# Side-chain requirements for a minibinder against a stress-response A/B barrel protein

The target was a stress-response A/B barrel domain-containing protein from Betaproteobacteria, possibly represented here by a single domain. Its site consisted mainly of two helical segments and the short, proline-containing loop between them.

Target sequence: MFVHLVLIRLKTGITRADPRVPAWEAKFAALKHECAGIVRFECGWNVTDRPIAYDFGIDMAFATHADLVAYGPHPAHQEVVALLREIAEWVICDYEAPDA

Starting 86-residue binder: GYSERQRRQLERLARLKEEFKELLEELPEGEEIPEELIDYMEAFGEAAYEAMKDPELKAEAEGFYEEFKEIIYEFAERQERRLARQ

In silico complex, binder last:
Amino acid sequence: MFVHLVLIRLKTGITRADPRVPAWEAKFAALKHECAGIVRFECGWNVTDRPIAYDFGIDMAFATHADLVAYGPHPAHQEVVALLREIAEWVICDYEAPDA
Amino acid sequence: GYSERQRRQLERLARLKEEFKELLEELPEGEEIPEELIDYMEAFGEAAYEAMKDPELKAEAEGFYEEFKEIIYEFAERQERRLARQ
């Protein structure tokens, strides 16, 4: 399977009280039923005070490499990216792991 | 039918899909998808998302995405067959 890890950091001055944050969260959550090949869909807000900690983590996995590649241009994913770009920055690590 | 603006949106999706397919077919064996083709995927996805905001275009934009996805899957199958022969 192909793991898609994303670490998200809210832009300076933006908190979870900003209504764009829950709007993004709702659109992101809907992706697990809209995109092909998803075999893991986990995420959550940071619960630590560490200065190197990001704010939100995404742990997705796809059955095939092609599913991961096709996720990029998916229109629903592009909407989610457009919303996220207004409120945050992020980094990605994509890697292959044994099937579960 | 479609307005001039709507026709341009659909034509752009078709063009991006065809150009992506042509460039992908020209890649040497075993090469990863280069950054230029990633830009095509992003441009296509953005154009499809914009078209889907128009209820009259939504179904056709979804169809273009499914065709785009099939191009990606066919390429992936071709690469897997080549690796399996090694």

All structures and effects on binding were computed, and none has been tested experimentally. Each variant was built from, and compared with, the best design so far, termed the incumbent. Substitutions were always in the binder, and target residues are labelled as such.

## The second and third helices

The first variant had lysine in place of Glu46, which grazed target Gln78, and methionine in place of Tyr65. This third-helix tyrosine packed against target Pro73, His74 and Pro75 and hydrogen-bonded to the backbone of target Ala70. Modeling suggested that the binder lost much of its affinity. No reliable pose emerged, perhaps because methionine offered the loop neither a flat ring nor a hydroxyl.

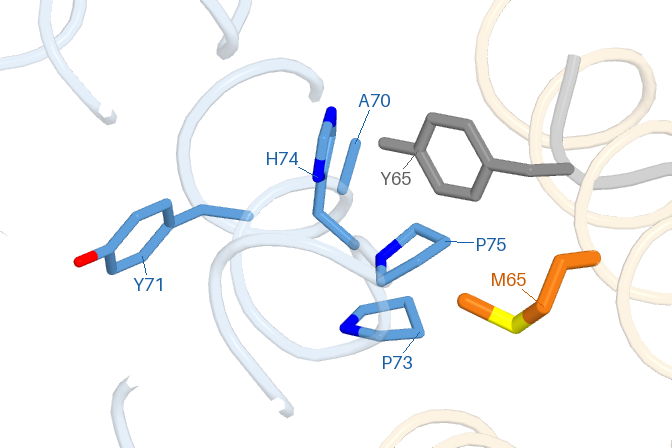
Methionine in place of Tyr65 near target Ala70 and Pro73 to Pro75, with the old side chain gray, the new one orange and target residues blue. In every panel, a dashed line is a polar contact in that particular model; the description keeps to bonds found in a majority of the models.

Next came methionine in place of Ile33, a loop residue at the edge of target Val69, and serine in place of Ile72, which lay against target Ala66, Val69 and Ala70. Where these substitutions were made, predicted affinity fell steeply. The binder could not be placed with confidence, and a small, polar serine would plausibly leave that nonpolar patch uncovered.

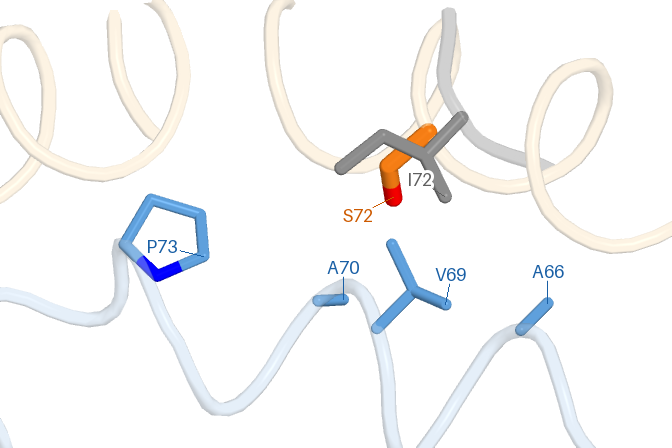
Serine in place of Ile72, overlaid on the earlier pose, with target Ala66, Val69 and Ala70.

Another variant carried asparagine in place of Ala48, which rested on target Pro75, and methionine in place of Tyr73, which packed on target Ala66 and hydrogen-bonded to target Asp67. The probable result, according to the model, was a large loss in affinity. The pose was uncertain; either a polar group against proline or the missing hydroxyl could have been responsible.

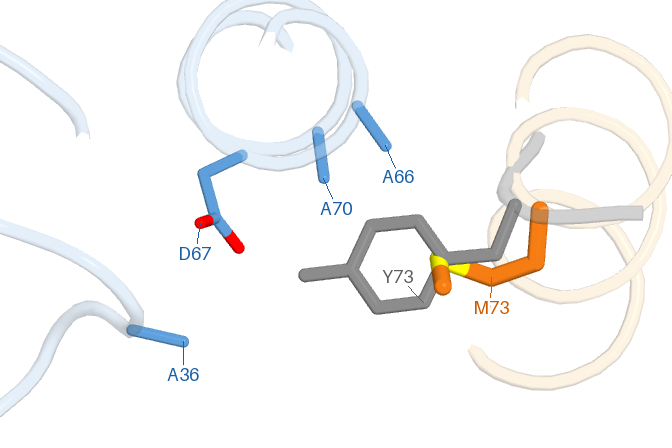
Methionine in place of Tyr73, with target Ala66, Asp67 and Ala70.

Asparagine in place of Glu42, marginally in contact with target Gln78, was paired with serine in place of Tyr65, the ring against the target loop. This variant was predicted to perform far worse than the incumbent. It had no dependable pose. Serine retained a hydroxyl but was presumably too short to reproduce the tyrosine's contacts.

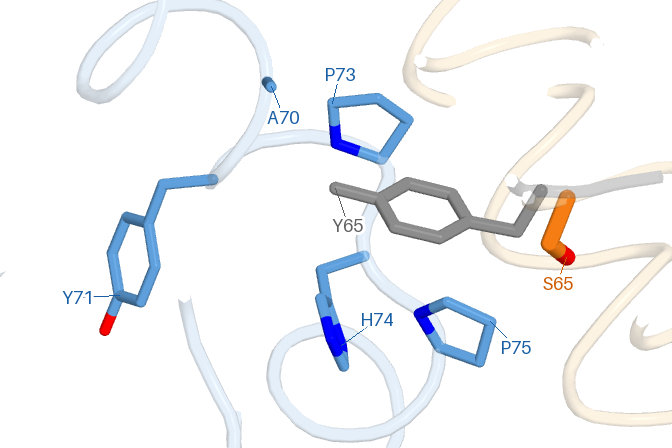
Serine in place of Tyr65, with target Ala70, Pro73, His74 and Pro75.

On the second helix, arginine was introduced in place of both Glu46, beside target Gln78, and Tyr49, which packed on target Pro75 and Glu79. Modeling suggested that the binder gained affinity, and the variant became the incumbent. Arg46 still only brushed target Gln78, whereas Arg49 packed against target Pro75, Gln78 and Glu79 and formed a salt bridge with the glutamate. Both substitutions added positive charge near an acidic residue, so either may have helped.

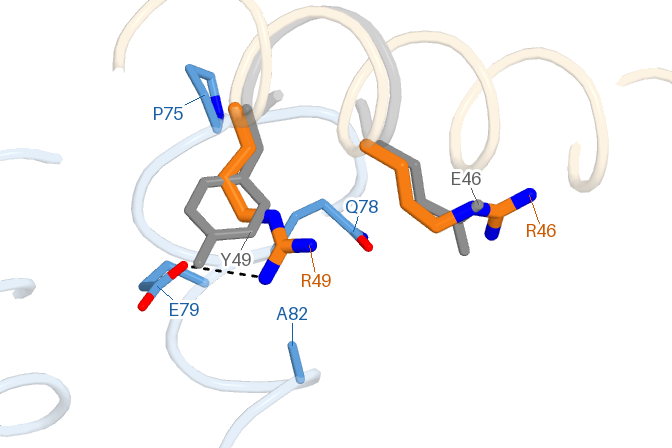
Arginine in place of Tyr49 and Glu46, with target Pro75, Gln78 and Glu79.

## Around the target's prolines and the adjoining helix

Aspartate in place of Ala48, on target Pro75, accompanied leucine in place of Phe68, on target Pro73. With these substitutions, computed affinity dropped sharply. Leu68 kept its proline contact and Ile33 settled onto target Val69, but Asp48 scarcely reached target Pro75 and the Arg49 salt bridge disappeared. A carboxylate may have been poorly suited to this nonpolar contact.

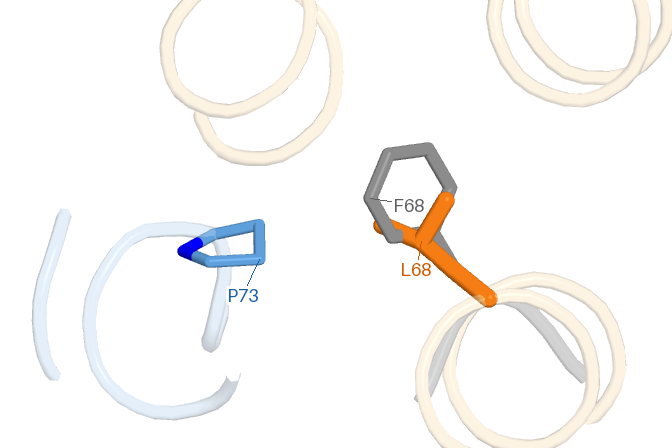
Leucine in place of Phe68, with target Pro73.

The next variant had tyrosine in place of Met41, which covered target Val69 and Pro73, and methionine in place of Tyr65, on the target loop. The model indicated a probable large loss in affinity. No convincing pose was found. The rigid new ring may have crowded the interface, although removing the aromatic group at position 65 could have sufficed.

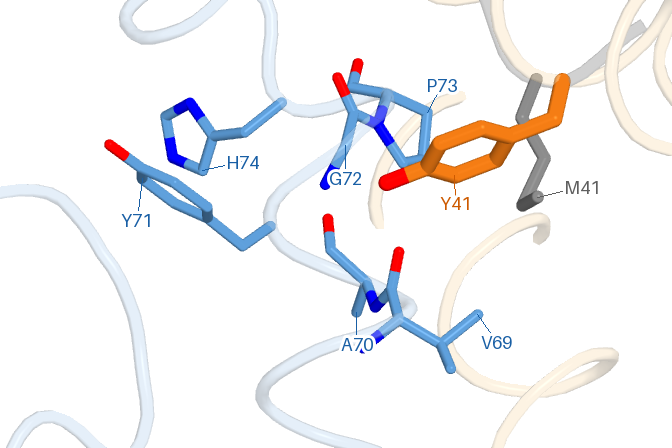
Tyrosine in place of Met41, overlaid on the earlier pose, with target Val69 and Pro73.

Leucine in place of Ile72, over target Ala66, Val69 and Ala70, was combined with glutamate in place of Tyr73, the partner of target Asp67. Against the target, this variant was expected to fare much worse than the incumbent. Its placement was unresolved. Repulsion between the glutamate and target Asp67 was a plausible cause, though leucine's different branching may also have mattered.

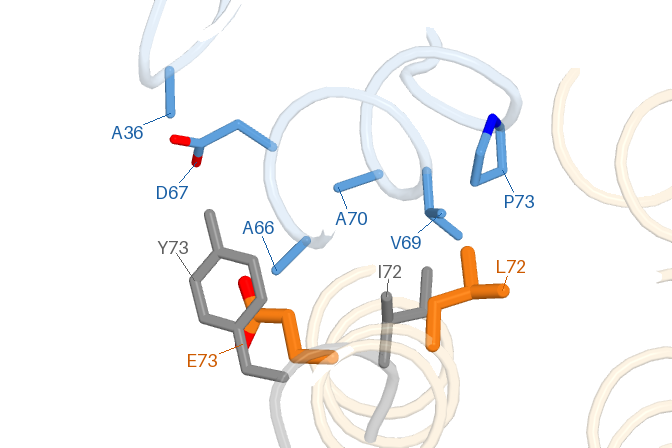
Leucine in place of Ile72 and glutamate in place of Tyr73, with target Ala66, Asp67, Val69 and Ala70.

Tyrosine was then placed at both Phe44, which skirted target Pro73, and Arg49, the salt-bridge partner of target Glu79. Modeling suggested a severe loss of affinity. No pose could be trusted. Because the starting design had accommodated Tyr49, suspicion fell partly on the added hydroxyl at position 44.

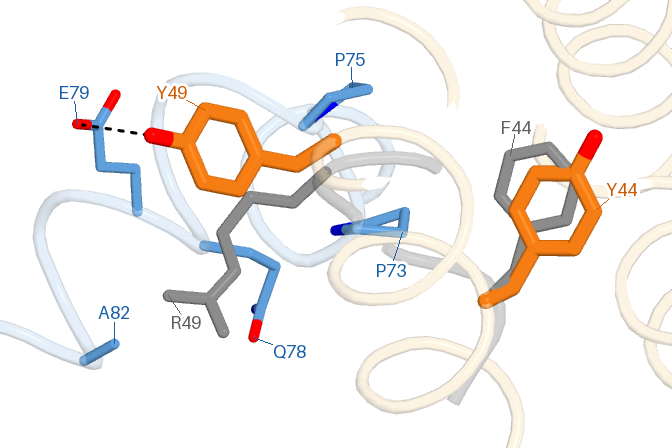
Tyrosine in place of Arg49 and Phe44, with target Pro73, Pro75 and Glu79.

Tryptophan in place of Phe44, at the margin of target Pro73, was tested with glycine in place of Ala48, on target Pro75. Here predicted affinity declined steeply. Trp44 now packed on target Pro75, but Gly48 hardly touched it and Arg49 no longer packed there. The indole may have displaced better contacts, while glycine may have weakened the helix.

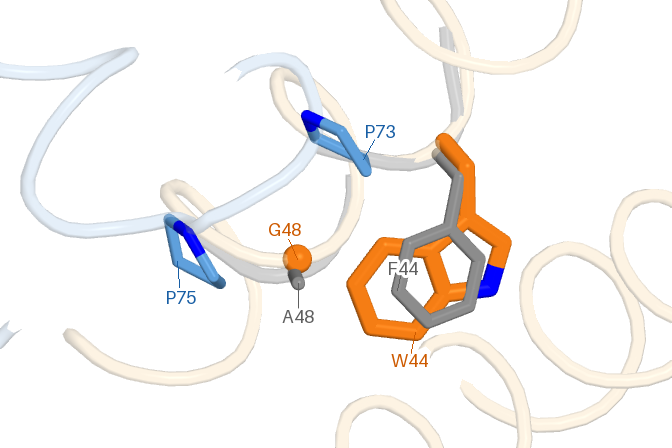
Tryptophan in place of Phe44 and glycine in place of Ala48, with target Pro73 and Pro75.

## The interface rim and its central contacts

Valine in place of Leu24, a first-helix residue without steady target contact, came with isoleucine in place of Ala76, which just reached target Ala66. The model pointed to a probable gain in affinity, and both were carried forward. Ile76 packed against target His65, Ala66 and Val69, Ile33 against target Val69, and Glu80 hydrogen-bonded to target His65. Val24 remained out of contact, so extended nonpolar packing was the likelier explanation.

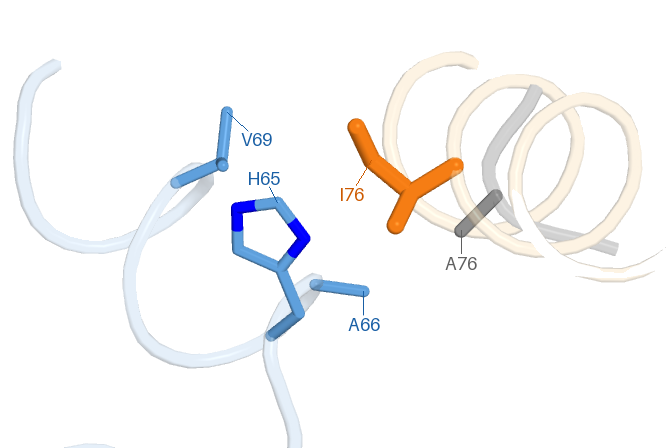
Isoleucine in place of Ala76, with target His65, Ala66 and Val69.

Tyrosine in place of Arg49, then against target Gln78 and Glu79, was paired with isoleucine in place of Lys69, which lay on target Ala70. The variant was predicted to perform far below the incumbent. Tyr49 packed on target Pro75 and Glu79 without a salt bridge, and Ile69 still met target Ala70. However, Tyr65 lost its backbone hydrogen bond, and Ile33 and Ala48 their packing, suggesting a wider disturbance.

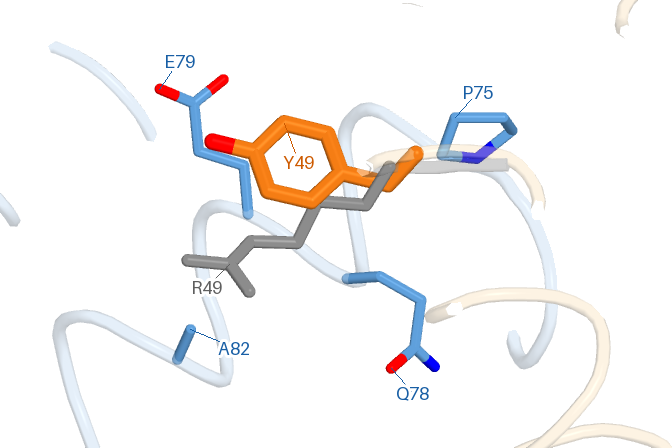
Tyrosine in place of Arg49, with target Pro75, Gln78 and Glu79.

Isoleucine in place of Tyr65, on the target loop, was combined with glutamate in place of Tyr73, beside target Ala66 and Asp67. Modeling suggested that affinity was greatly reduced. No credible pose remained, consistent with removing both rings and setting like charges together.

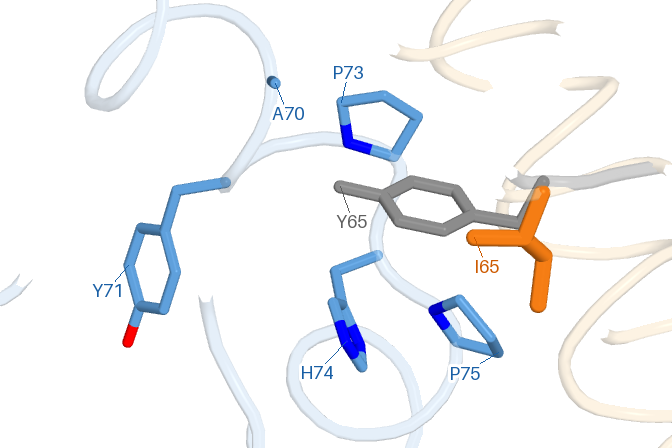
Isoleucine in place of Tyr65, overlaid on the earlier pose, with target Ala70, Pro73, His74 and Pro75.

Tyrosine in place of Arg49, opposite target Glu79, was also tried with tryptophan in place of Tyr65, opposite the target loop. Predicted affinity was essentially preserved, and the incumbent was retained. Trp65 covered target Pro73, His74 and Pro75, and Tyr49 lay on target Pro75 and Glu79. Tyr73 gained contact with target Ala70, while Phe68 and Lys69 lost their packing. Aromatic surface apparently offset the missing salt bridge and backbone hydrogen bond in this combination.

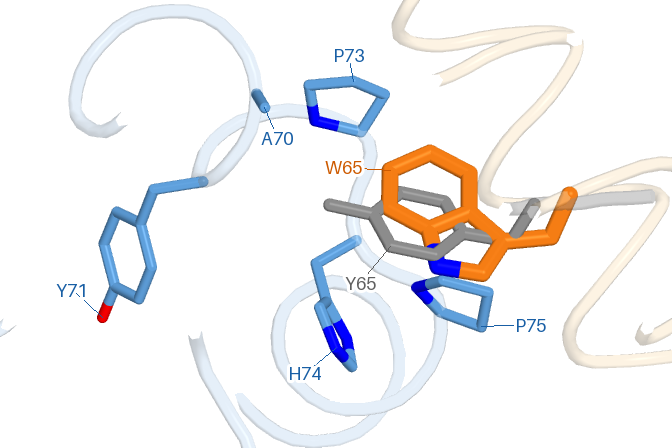
Tryptophan in place of Tyr65, with target Ala70, Pro73, His74 and Pro75.

Leucine in place of Gly45, close to target Pro73, Pro75 and Gln78, accompanied methionine in place of Ile76, on target His65, Ala66 and Val69. The modelled outcome was probably a large loss in affinity. The complex was poorly defined, perhaps because leucine filled space that the target loop required, though methionine may also have fitted less well.

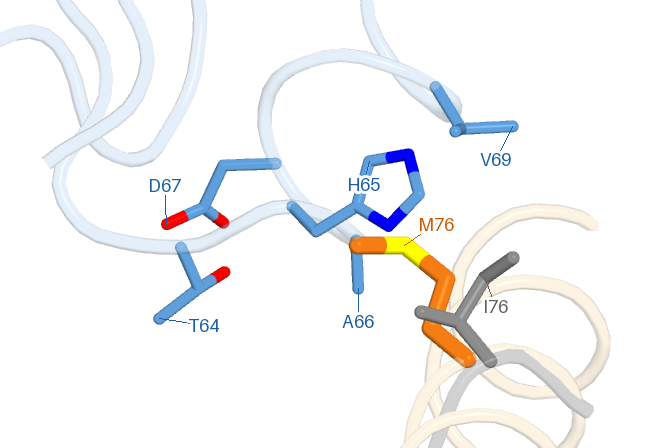
Methionine in place of Ile76, overlaid on the earlier pose, with target His65, Ala66 and Val69.

Leucine in place of Gln9, in the first helix, and glutamine in place of Ala61, in the third, altered residues with no persistent target contact. This variant was predicted to outperform the incumbent and replaced it. Leu9 stayed clear of the target, Gln61 grazed target Pro75, Met52 gained packing on target Ala76, and Ile33 lost its packing on target Val69. These small shifts did not clearly explain the gain.

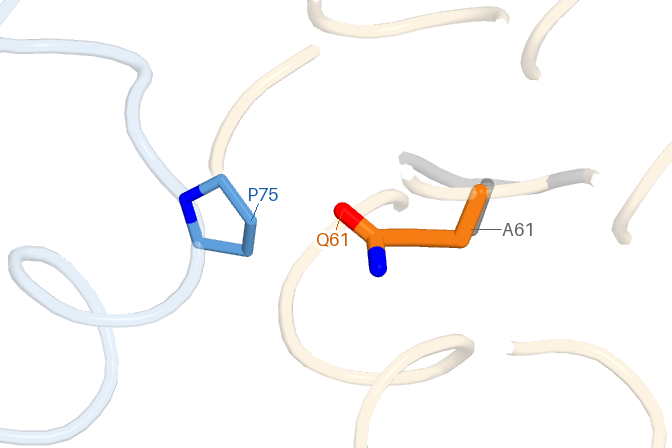
Glutamine in place of Ala61, with target Pro75.

Asparagine in place of Gln61, at the edge of target Pro75, was paired with tryptophan in place of Tyr65, on the same target loop. Modeling suggested that the binder lost considerable affinity. Asn61 made no steady contact, and Trp65 packed on the loop and target Ala70 without the hydrogen bond. Tyr73 reached target Ala70, but Lys69 left it and Met52 left target Ala76. Since tryptophan had been tolerated earlier, the shorter asparagine or the different background may have contributed.

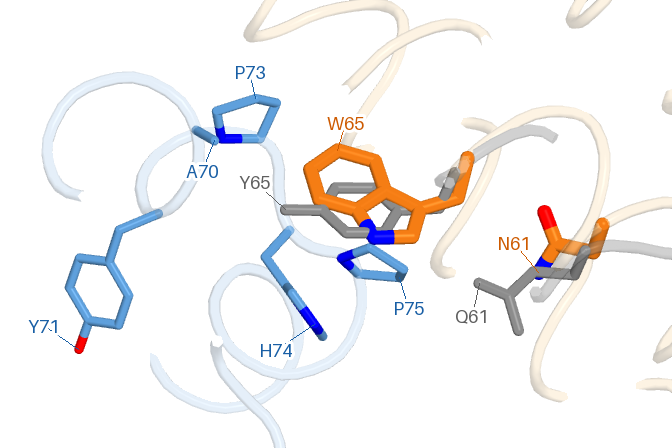
Tryptophan in place of Tyr65 and asparagine in place of Gln61, with target Ala70, Pro73, His74 and Pro75.

Isoleucine in place of Lys53, which brushed target Glu79, came with arginine in place of Ile76, then packed on target His65 and Ala66. With these substitutions, predicted affinity fell, though less steeply than in the other losses. Arg76 kept both contacts and hydrogen-bonded to target His65, while Ile53 had no lasting contact. The new bond perhaps failed to repay the loss of a compact nonpolar side chain or of a positive charge near target Glu79.

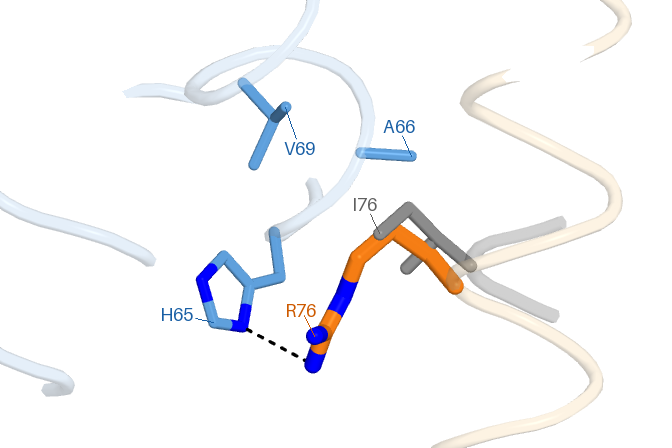
Arginine in place of Ile76, with target His65, Ala66 and Val69.

## What the target favored

The best design combined Leu9, Val24, Arg46, Arg49, Gln61 and Ile76. It had a confidently modelled interface and was predicted to bind far better than the starting design.

Final sequence: GYSERQRRLLERLARLKEEFKELVEELPEGEEIPEELIDYMEAFGRAAREAMKDPELKAEQEGFYEEFKEIIYEFIERQERRLARQ

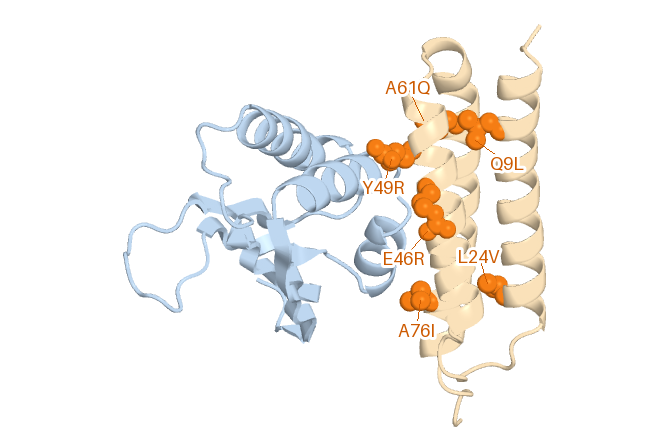
The final complex, with the target pale blue, the binder pale orange and side chains that differ from the start as orange spheres.

Because substitutions came in pairs, individual preferences remained inferences. The predictions favored an aromatic residue at binder position 65 against target Pro73, His74 and Pro75, most dependably tyrosine, which also bonded to the backbone of target Ala70. Met41, Ala48, Met52 and Phe68 supplied nonpolar packing around the prolines. Along the target helix bearing His65 to Ala70, the models favored isoleucine at binder positions 72 and 76, with Lys69 alongside and hydrogen bonds from Tyr73 to target Asp67 and from Glu80 to target His65. Near target Glu79 they favored positive charge, with Arg49 forming a salt bridge that was not indispensable.

The predictions disfavored variants with a nonaromatic residue at binder position 65, methionine or glutamate at 73, a polar residue or glycine at 48, or added bulk at 41, 44 or 45. Overall, they favored close nonpolar packing over the target's prolines, alanines and valine, bordered by polar groups matched to its histidine and acidic side chains.